Interviewer: The target is the tail terminator from Planctomycetota, possibly just one domain of it: MSTVIEITDAVVGALNGHAFSQPFTADRCYVPAFDLKDMKDLHVTVVPRGLEMTTASRSLLQDDVQIDVAVQKKLPADASGDKAAIDVLMGLVQEIADFVRATGRFGDMVWVKTENKPIYSPEHLEQLRQFTAVLTLTLRAMR

The starting minibinder is: SEEYEKELRRLWGIAAYFFDEPENIIWNVSMQFFEENPEISEEVQREILQKLIDTYKENGGMSEDEFIRIILEVIAEN

Predicted structure:
Amino acid sequence: MSTVIEITDAVVGALNGHAFSQPFTADRCYVPAFDLKDMKDLHVTVVPRGLEMTTASRSLLQDDVQIDVAVQKKLPADASGDKAAIDVLMGLVQEIADFVRATGRFGDMVWVKTENKPIYSPEHLEQLRQFTAVLTLTLRAMR
Amino acid sequence: SEEYEKELRRLWGIAAYFFDEPENIIWNVSMQFFEENPEISEEVQREILQKLIDTYKENGGMSEDEFIRIILEVIAEN
């Protein structure tokens, strides 16, 4: 059974091995970066969801793993082009979701579903001038 | 150190915006912090995580200030 970190890296590798409508290099991290000077570029980050914090956890037989794929890009202060920029970025989010479903397997785990929590974060756009969309992948160990 | 505290506060602020569950905030910030500061040995990392888990269970939660204090205390002792 692969660890959540190994599976996260498998997702990164799969994303980086595929050509999408916009170029990016996906990275694994535990906390997505905000407010970096280079945030003007498109960032795709693959984030493992945290494990249960208890030492008495029986997670040894976990069937499912959840991994977030965050798509982030800072938008210009002038909002005049926002609709077009958001439409393009949502298209990319859909491409990633479609690719993950079509890939079907990451390491020794099988894709189960992808959820797009909010389509994108209105708070990040309003407060940070940043497009942020998160896909949450549920992957299941083969028994 | 003052630089560790500044980094932990930055990471916590981002994680709190991204995650709803306190357990995710605590674990994801700790793991990001360890990855960015590899001079912190695996032994110290395990001690930090165990102390965070124990305190979280005892108190039924954990504030940002408690989180940072625990990490800095363990680092200073090692």
């Amino acid at each position: 059974m692969s660890t959540v970190i190994e599976i996260t890296d498998a997702v990164v590798g799969a994303l980086n091995g595929h050509a999408f409508s916009q170029p990016f290099t996906a990275d694994r991290c535990y906390v997505p970066a905000f407010d970096l000077k280079d945030m003007k570029d498109l960032h795709v980050t693959v984030v493992p969801r945290g494990l249960e914090m208890t030492t008495a956890s029986r997670s040894l037989l976990q069937d499912d793993v959840q991994i977030d794929v965050a798509v982030q890009k800072k938008l210009p202060a002038d909002a005049s082009g926002d609709k077009a920029a958001i439409d393009v970025l949502m298209g990319l989010v859909q491409e990633i979701a479609d690719f993950v479903r079509a890939t079907g397997r990451f390491g020794d785990m099988v894709w189960v579903k992808t959820e797009n929590k909010p389509i994108y974060s209105p708070e990040h756009l309003e407060q940070l001038r940043q497009f942020t969309a998160v896909l949450t992948l549920t992957l299941r160990a083969m028994r | 150190s003052e630089e560790y505290e500044k980094e932990l506060r930055r990471l916590w602020g981002i994680a709190a915006y991204f995650f709803d569950e306190p357990e995710n905030i605590i674990w994801n910030v700790s793991m990001q912090f360890f990855e960015e500061n590899p001079e912190i040995s695996e032994e110290v990392q395990r001690e930090i995580l165990q102390k965070l888990i124990d305190t979280y269970k005892e108190n039924g939660g954990m504030s940002e200030d408690e989180f940072i204090r625990i990490i800095l205390e363990v680092i200073a002792e090692n």

Designer: Nothing here is measured in a lab; every structure and every outcome is a computed prediction.

Interviewer: What happens when the binder takes p.Tyr17Thr in helix 1, with p.Asn28Leu and p.Met31Tyr in helix 2?

Designer: The variant scores far below its parent, the starting design, and has no reliable pose. In the parent, binder Tyr17 touches target His124 and hydrogen-bonds to target Gln127, while binder Met31 rests on target Tyr30. Binder Asn28 hydrogen-bonds to the backbone of target Tyr30, Pro48 and Gly50. Leucine cannot make those bonds, a plausible cause, though three simultaneous edits leave the blame unassigned.

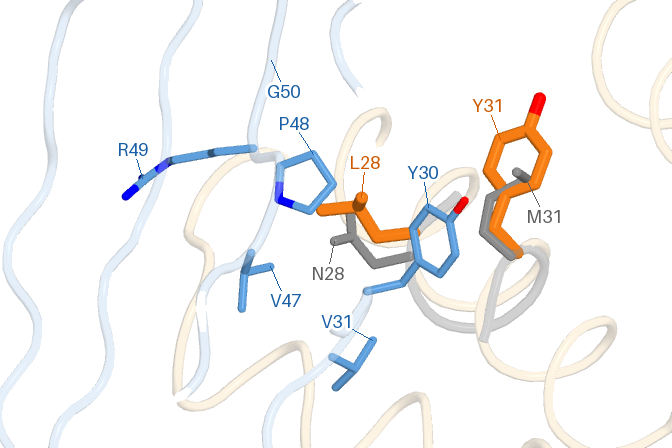
Binder edits p.Asn28Leu and p.Met31Tyr near target Tyr30, Pro48 and Gly50, with old side chains gray, new ones orange and target residues blue. Throughout, dashed lines are the polar contacts of just the one model drawn; some don't hold up in repeat predictions, and the text doesn't count them.

Interviewer: And p.Phe19Glu, in the loop after helix 1?

Designer: Predicted affinity is much lower, with no dependable placement on the target. Binder Phe19 only grazes target Tyr30, Val47, Arg49 and Asp68. Glutamate may put a charge in a partly greasy spot near that aspartate, or the ring may support the binder's own fold.

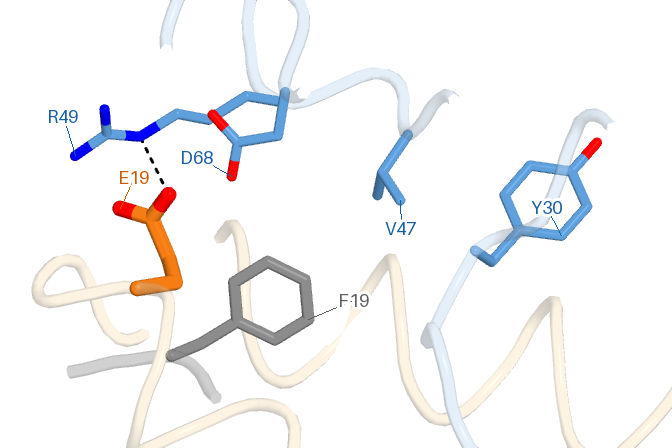
Binder p.Phe19Glu beside target Tyr30, Val47, Arg49 and Asp68.

Interviewer: How about p.Phe18Trp in helix 1 with p.Lys57Glu in helix 3?

Designer: This is a better predicted binder and becomes the parent. Binder Trp18 keeps phenylalanine's contacts with target Pro32, Ala70 and Val134, trades Thr132 for Phe34, and hydrogen-bonds to target Asp68. Tryptophan's ring NH offers a donor that phenylalanine lacks. Binder position 57 loses its contact with target Thr54, and binder Tyr17 gains a hydrogen bond to target His124. Tryptophan looks the likelier contributor, but this pairing cannot establish that.

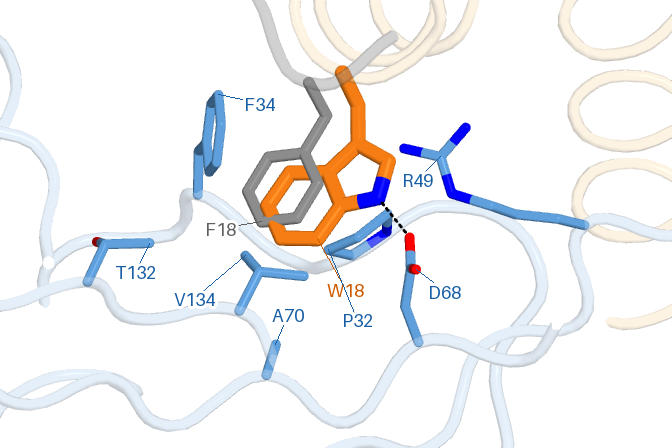
Binder p.Phe18Trp among target Pro32, Phe34, Asp68, Ala70 and Val134.

Interviewer: What of p.Glu2Ser and p.Ala16Lys in helix 1, plus p.Asn24Gln in helix 2?

Designer: The variant scores above the parent, so all three carry forward. Binder positions 2 and 16 have no lasting target contact before or after. Binder Asn24 merely brushes target Arg49 and Gly50, whereas the longer glutamine lies against Arg49. That is the visible difference, though not necessarily the cause.

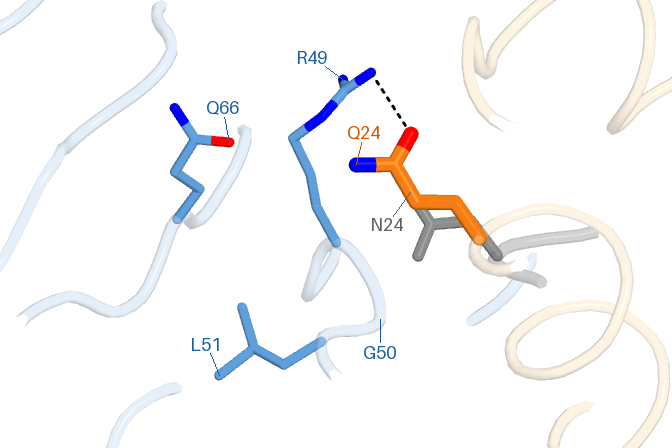
Binder p.Asn24Gln near target Arg49 and Gly50.

Interviewer: What does p.Glu35Pro do in helix 2?

Designer: It is expected to be a much weaker binder, and no trustworthy pose emerges. Binder Glu35 forms a salt bridge with target Arg28. Proline removes the charge and lacks the backbone NH that a helix uses, so both the bridge and the helix may suffer.

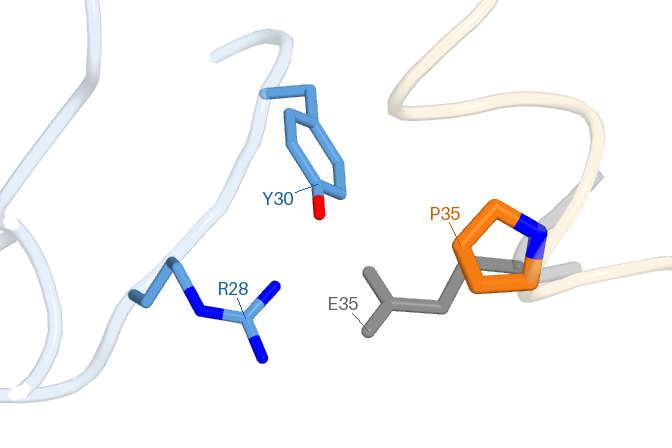
Binder p.Glu35Pro laid onto the parent's pose, near target Arg28 and Tyr30.

Interviewer: In the same helix, what about p.Trp27Leu with p.Gln32Ile?

Designer: That falls far below the parent, with its placement uncertain. Binder Trp27 spans target Val4, Tyr30, Pro48, Gly50 and Met53, and binder Gln32 hydrogen-bonds to the backbone of target Tyr30 and Val31. Leucine offers less surface and isoleucine has no polar group, so either edit could be responsible.

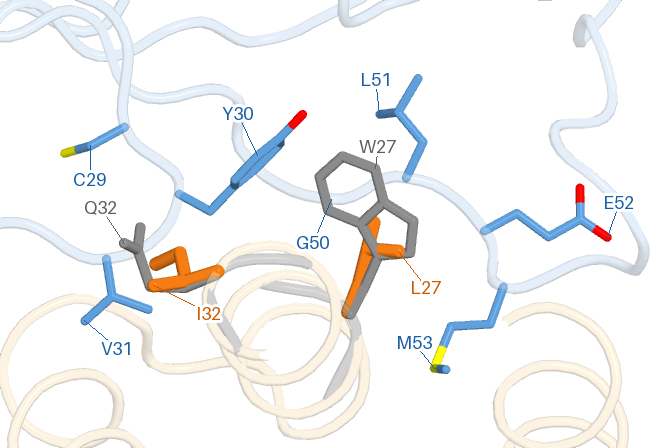
Binder p.Trp27Leu and p.Gln32Ile laid onto the parent's pose, near target Tyr30, Val31, Gly50 and Met53.

Interviewer: And p.Ile14Val, in helix 1?

Designer: Predicted affinity is about the same, and the parent stays. Like isoleucine, binder Val14 sits against target Val31 and Phe34. This greasy contact apparently tolerates one carbon fewer.

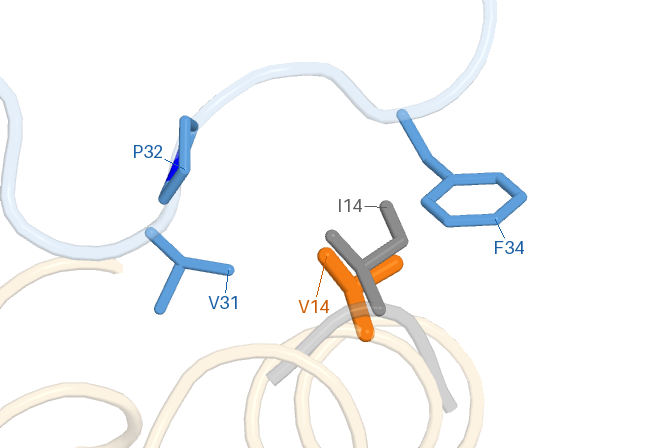
Binder p.Ile14Val beside target Val31 and Phe34.

Interviewer: How does p.Trp27Lys fare alone?

Designer: It is a far poorer predicted binder, without a credible pose. A flexible, charged chain replaces the broad ring that covers the target from Val4 to Met53. This isolates binder Trp27 and suggests that the largely nonpolar patch needs a big, flat partner.

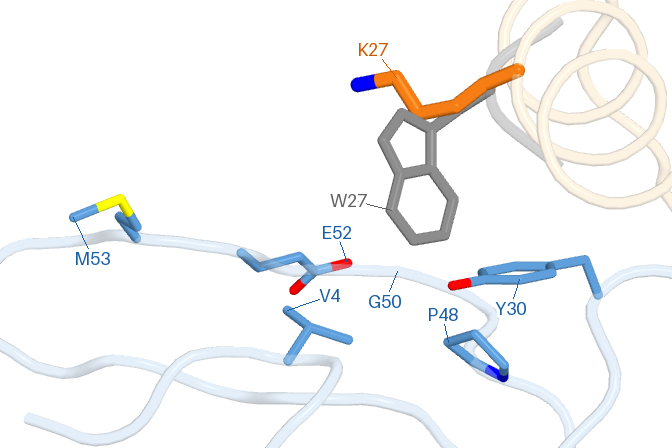
Binder p.Trp27Lys near target Val4, Tyr30, Pro48, Gly50 and Met53.

Interviewer: What about p.Glu23Arg and p.Val29Leu in helix 2, with p.Ile53Val in helix 3?

Designer: Together they score far below the parent. Binder position 23 loses its light touch on target Leu51 and Met53, while position 29 still just grazes target Val31. The shorter binder Val53 no longer reaches target Met53, and binder Ile26 loses that methionine too. Binder Phe19 and Gln24 also come away from target Val47 and Arg49, respectively. This whole side seems to loosen, though no single edit can be blamed.

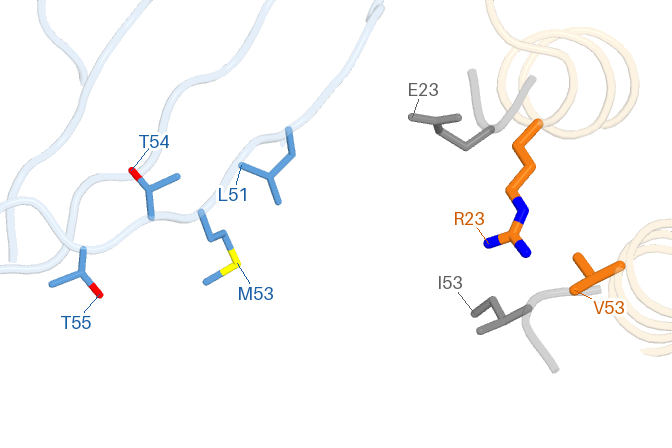
Binder p.Glu23Arg and p.Ile53Val near target Leu51 and Met53.

Interviewer: And p.Ala15Val, in helix 1?

Designer: Predicted affinity drops sharply, and the pose becomes unreliable. Binder Ala15 only just meets target Val31. Valine's branch may not fit there, and it suits a helix less well than alanine does.

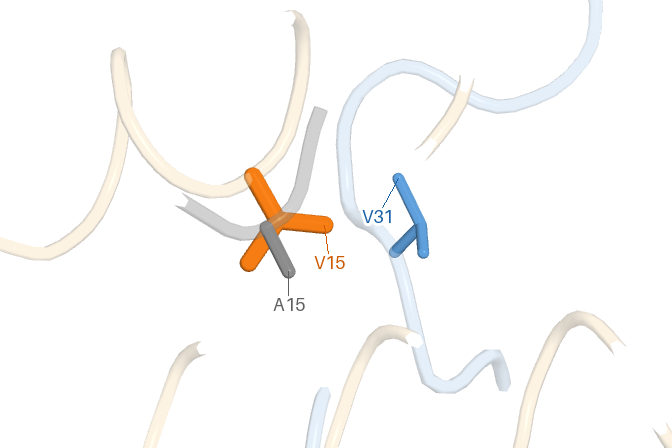
Binder p.Ala15Val beside target Val31.

Interviewer: What comes of p.Leu49Lys in helix 3?

Designer: Expect a much weaker binder. Binder Leu49 skims target Met53, lysine makes no steady contact, and the pose shifts. Binder Trp18 gains a backbone hydrogen bond to target Arg49, but binder Gln24, Ile26 and Trp27 lose their packing on target Arg49, Met53 and Gly50, respectively. The leucine may help hold the helices in position, a job poorly suited to a charged residue.

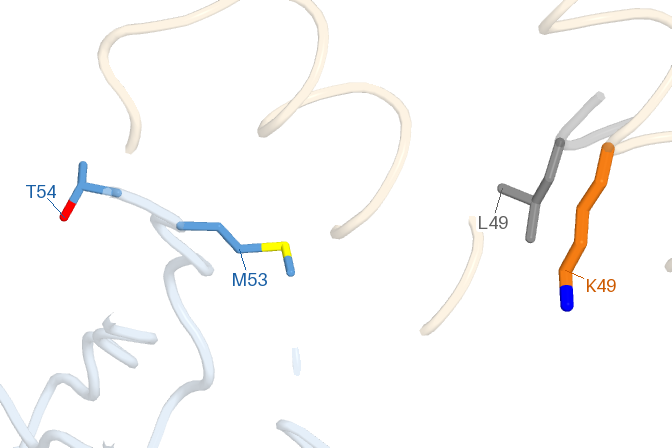
Binder p.Leu49Lys near target Met53 and Thr54.

Interviewer: How about p.Met31Asp in helix 2 and p.Gln50Tyr in helix 3?

Designer: The pair scores far below the parent and yields no convincing pose. Binder Met31 lies on target Tyr30, whose ring is a poor partner for short, charged aspartate. Binder Gln50 has no steady target contact, so I suspect the methionine's loss, without being able to clear the tyrosine.

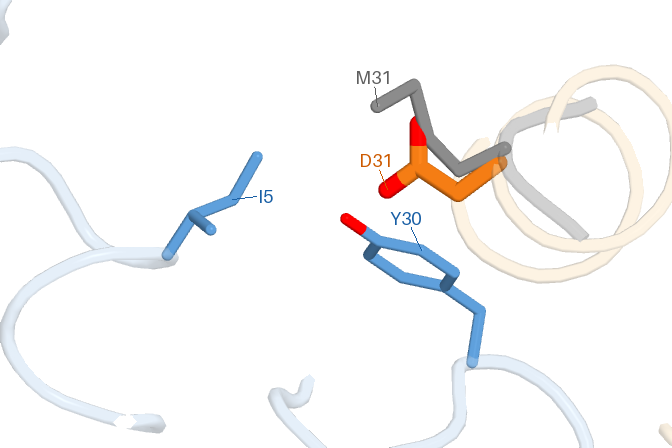
Binder p.Met31Asp laid onto the parent's pose, near target Ile5 and Tyr30.

Interviewer: What does p.Gln24Ala do?

Designer: It scores about level with the parent, which is kept. Binder Ala24 gives up the packing on target Arg49 and only brushes target Gly50. That packing therefore seems dispensable, which weakens it as an explanation for the earlier gain.

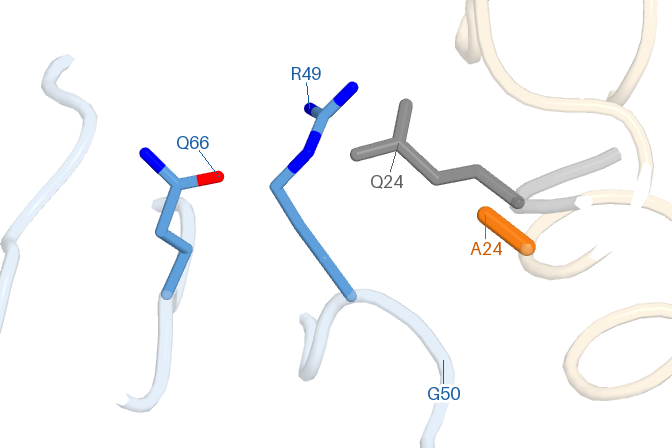
Binder p.Gln24Ala near target Arg49 and Gly50.

Interviewer: And p.Ala15Gly?

Designer: It is a poorer predicted binder, though the drop is smaller than with valine. Binder Gly15 still grazes target Val31, but binder Phe19 and Gln24 lose target Arg49, and binder Ile26 loses target Met53. Glycine may make helix 1 too flexible, whereas alanine is both small and helix-friendly.

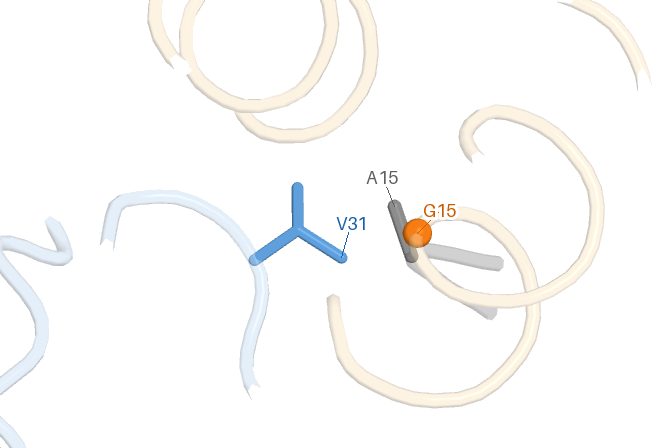
Binder p.Ala15Gly beside target Val31.

Interviewer: What happens with p.Tyr17Phe in helix 1?

Designer: Predicted affinity is higher, and this becomes the parent. Binder Tyr17 touches target Phe34 and hydrogen-bonds to target His124, yet Phe17, lacking the hydroxyl, has no steady target contact. Elsewhere, binder Glu57 now meets target Thr54. The binder may settle a little differently, but the local contacts don't explain the gain.

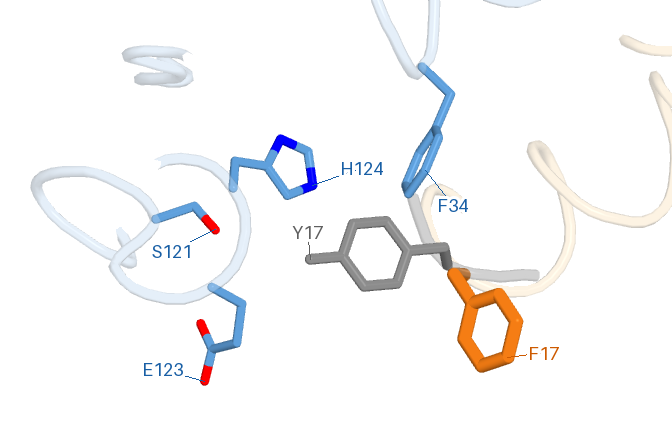
Binder p.Tyr17Phe near target Phe34 and His124.

Interviewer: What about p.Ala15Ile together with p.Asn28Tyr?

Designer: That is expected to be a far weaker binder, with no reliable pose. Isoleucine puts a branched side chain beside target Val31, as valine did. Bulky tyrosine probably cannot reproduce binder Asn28's bonds to the backbone of target Tyr30, Pro48 and Gly50. Either could suffice.

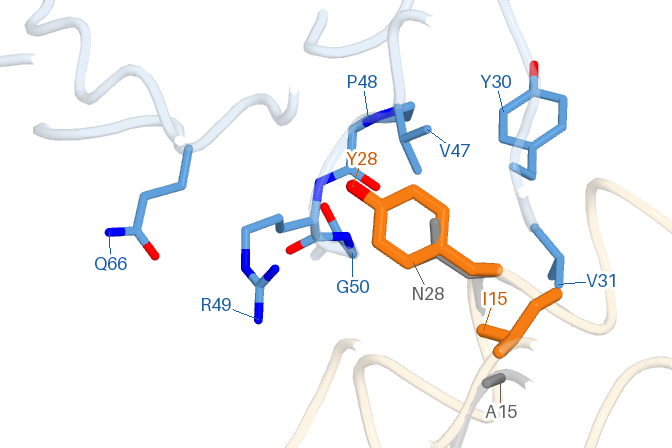
Binder p.Asn28Tyr and p.Ala15Ile laid onto the parent's pose, near target Tyr30, Val31, Pro48 and Gly50.

Interviewer: And p.Trp18Phe, which restores the starting residue?

Designer: It scores far below the parent. Binder Phe18 keeps target Pro32 and Val134, and gains Thr132 and a backbone hydrogen bond to Arg49, but loses Ala70 and the bond to Asp68. Binder Gln24 also lets go of target Arg49, and binder Trp27 of target Val4. This isolates tryptophan's value in the present parent, probably a combination of its size and its donor.

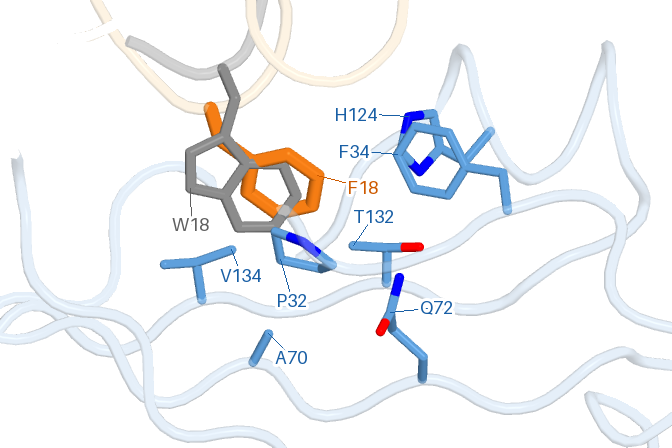
Binder p.Trp18Phe among target Pro32, Ala70, Thr132 and Val134.

Interviewer: What of p.Phe19Leu in the loop, with p.Glu23Lys and p.Gln24Tyr in helix 2?

Designer: Predicted affinity is much lower, and the pose moves. Binder Phe19 rests on target Val47 and Arg49, while leucine only skims Arg49 and Asp68. Binder Lys23 loses target Met53, and binder Tyr24 still touches target Arg49 and Gly50 but lacks glutamine's bond to the Arg49 backbone. Binder Ala15 settles against target Val31, but binder Asp20 loses its salt bridge to target Arg49, and binder Trp27 and Glu57 lose target Val4 and Thr54, respectively. The edits' shares cannot be separated.

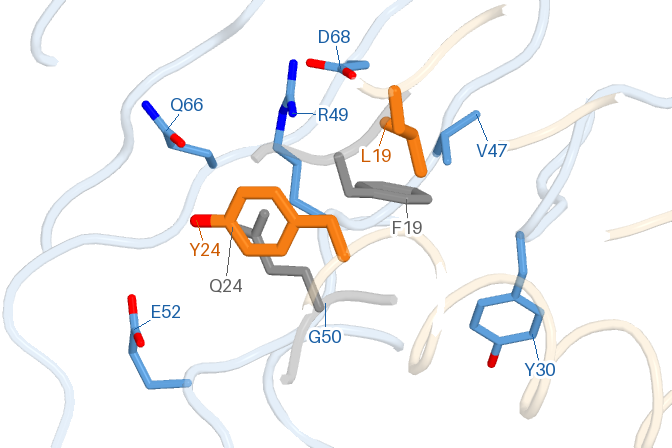
Binder p.Gln24Tyr and p.Phe19Leu near target Val47, Arg49, Gly50 and Asp68.

Interviewer: Which design is best overall?

Designer: The one carrying p.Glu2Ser, p.Ala16Lys, p.Tyr17Phe, p.Phe18Trp, p.Asn24Gln and p.Lys57Glu. It scores far above the start, and its interface is confidently predicted.

Its sequence is: SSEYEKELRRLWGIAKFWFDEPEQIIWNVSMQFFEENPEISEEVQREILQKLIDTYEENGGMSEDEFIRIILEVIAEN

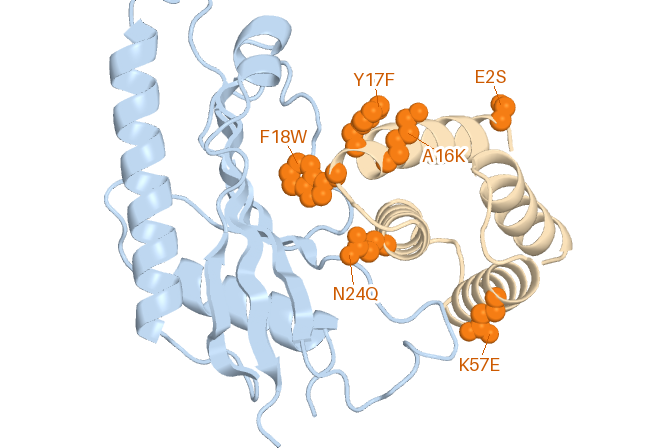
The final complex, with the target pale blue, the binder pale orange and side chains that differ from the start as orange spheres.

Interviewer: So what does this target want from a binder?

Designer: The predictions favor two tryptophans. Binder Trp18 covers target Pro32, Ala70 and Val134 while bonding to Asp68, and binder Trp27 spreads across the patch around target Tyr30, Pro48 and Met53.

They also favor keeping amides at binder Asn28 and Gln32 to bond with the target's backbone, and binder Met31 against target Tyr30, although these were only changed alongside other residues. Acidic binder Asp20 and Glu35 pair with target Arg49 and Arg28, and binder Glu57 hydrogen-bonds to target Thr55.

Nonpolar side chains suit the rest: binder Leu11 and Ile14 on target Val31, binder Phe19 on target Val47 and Arg49, and binder Ile26 and Ile53 on target Met53. The binder is predicted to do best with alanine at 15 and phenylalanine at 17, while tolerating valine at 14 and alanine at 24.

The predictions argue against shrinking either tryptophan, putting glycine or a branched residue at binder position 15, placing proline at 35, or introducing charge at 19, 27 or 49, even where the original side chain hardly touches the target.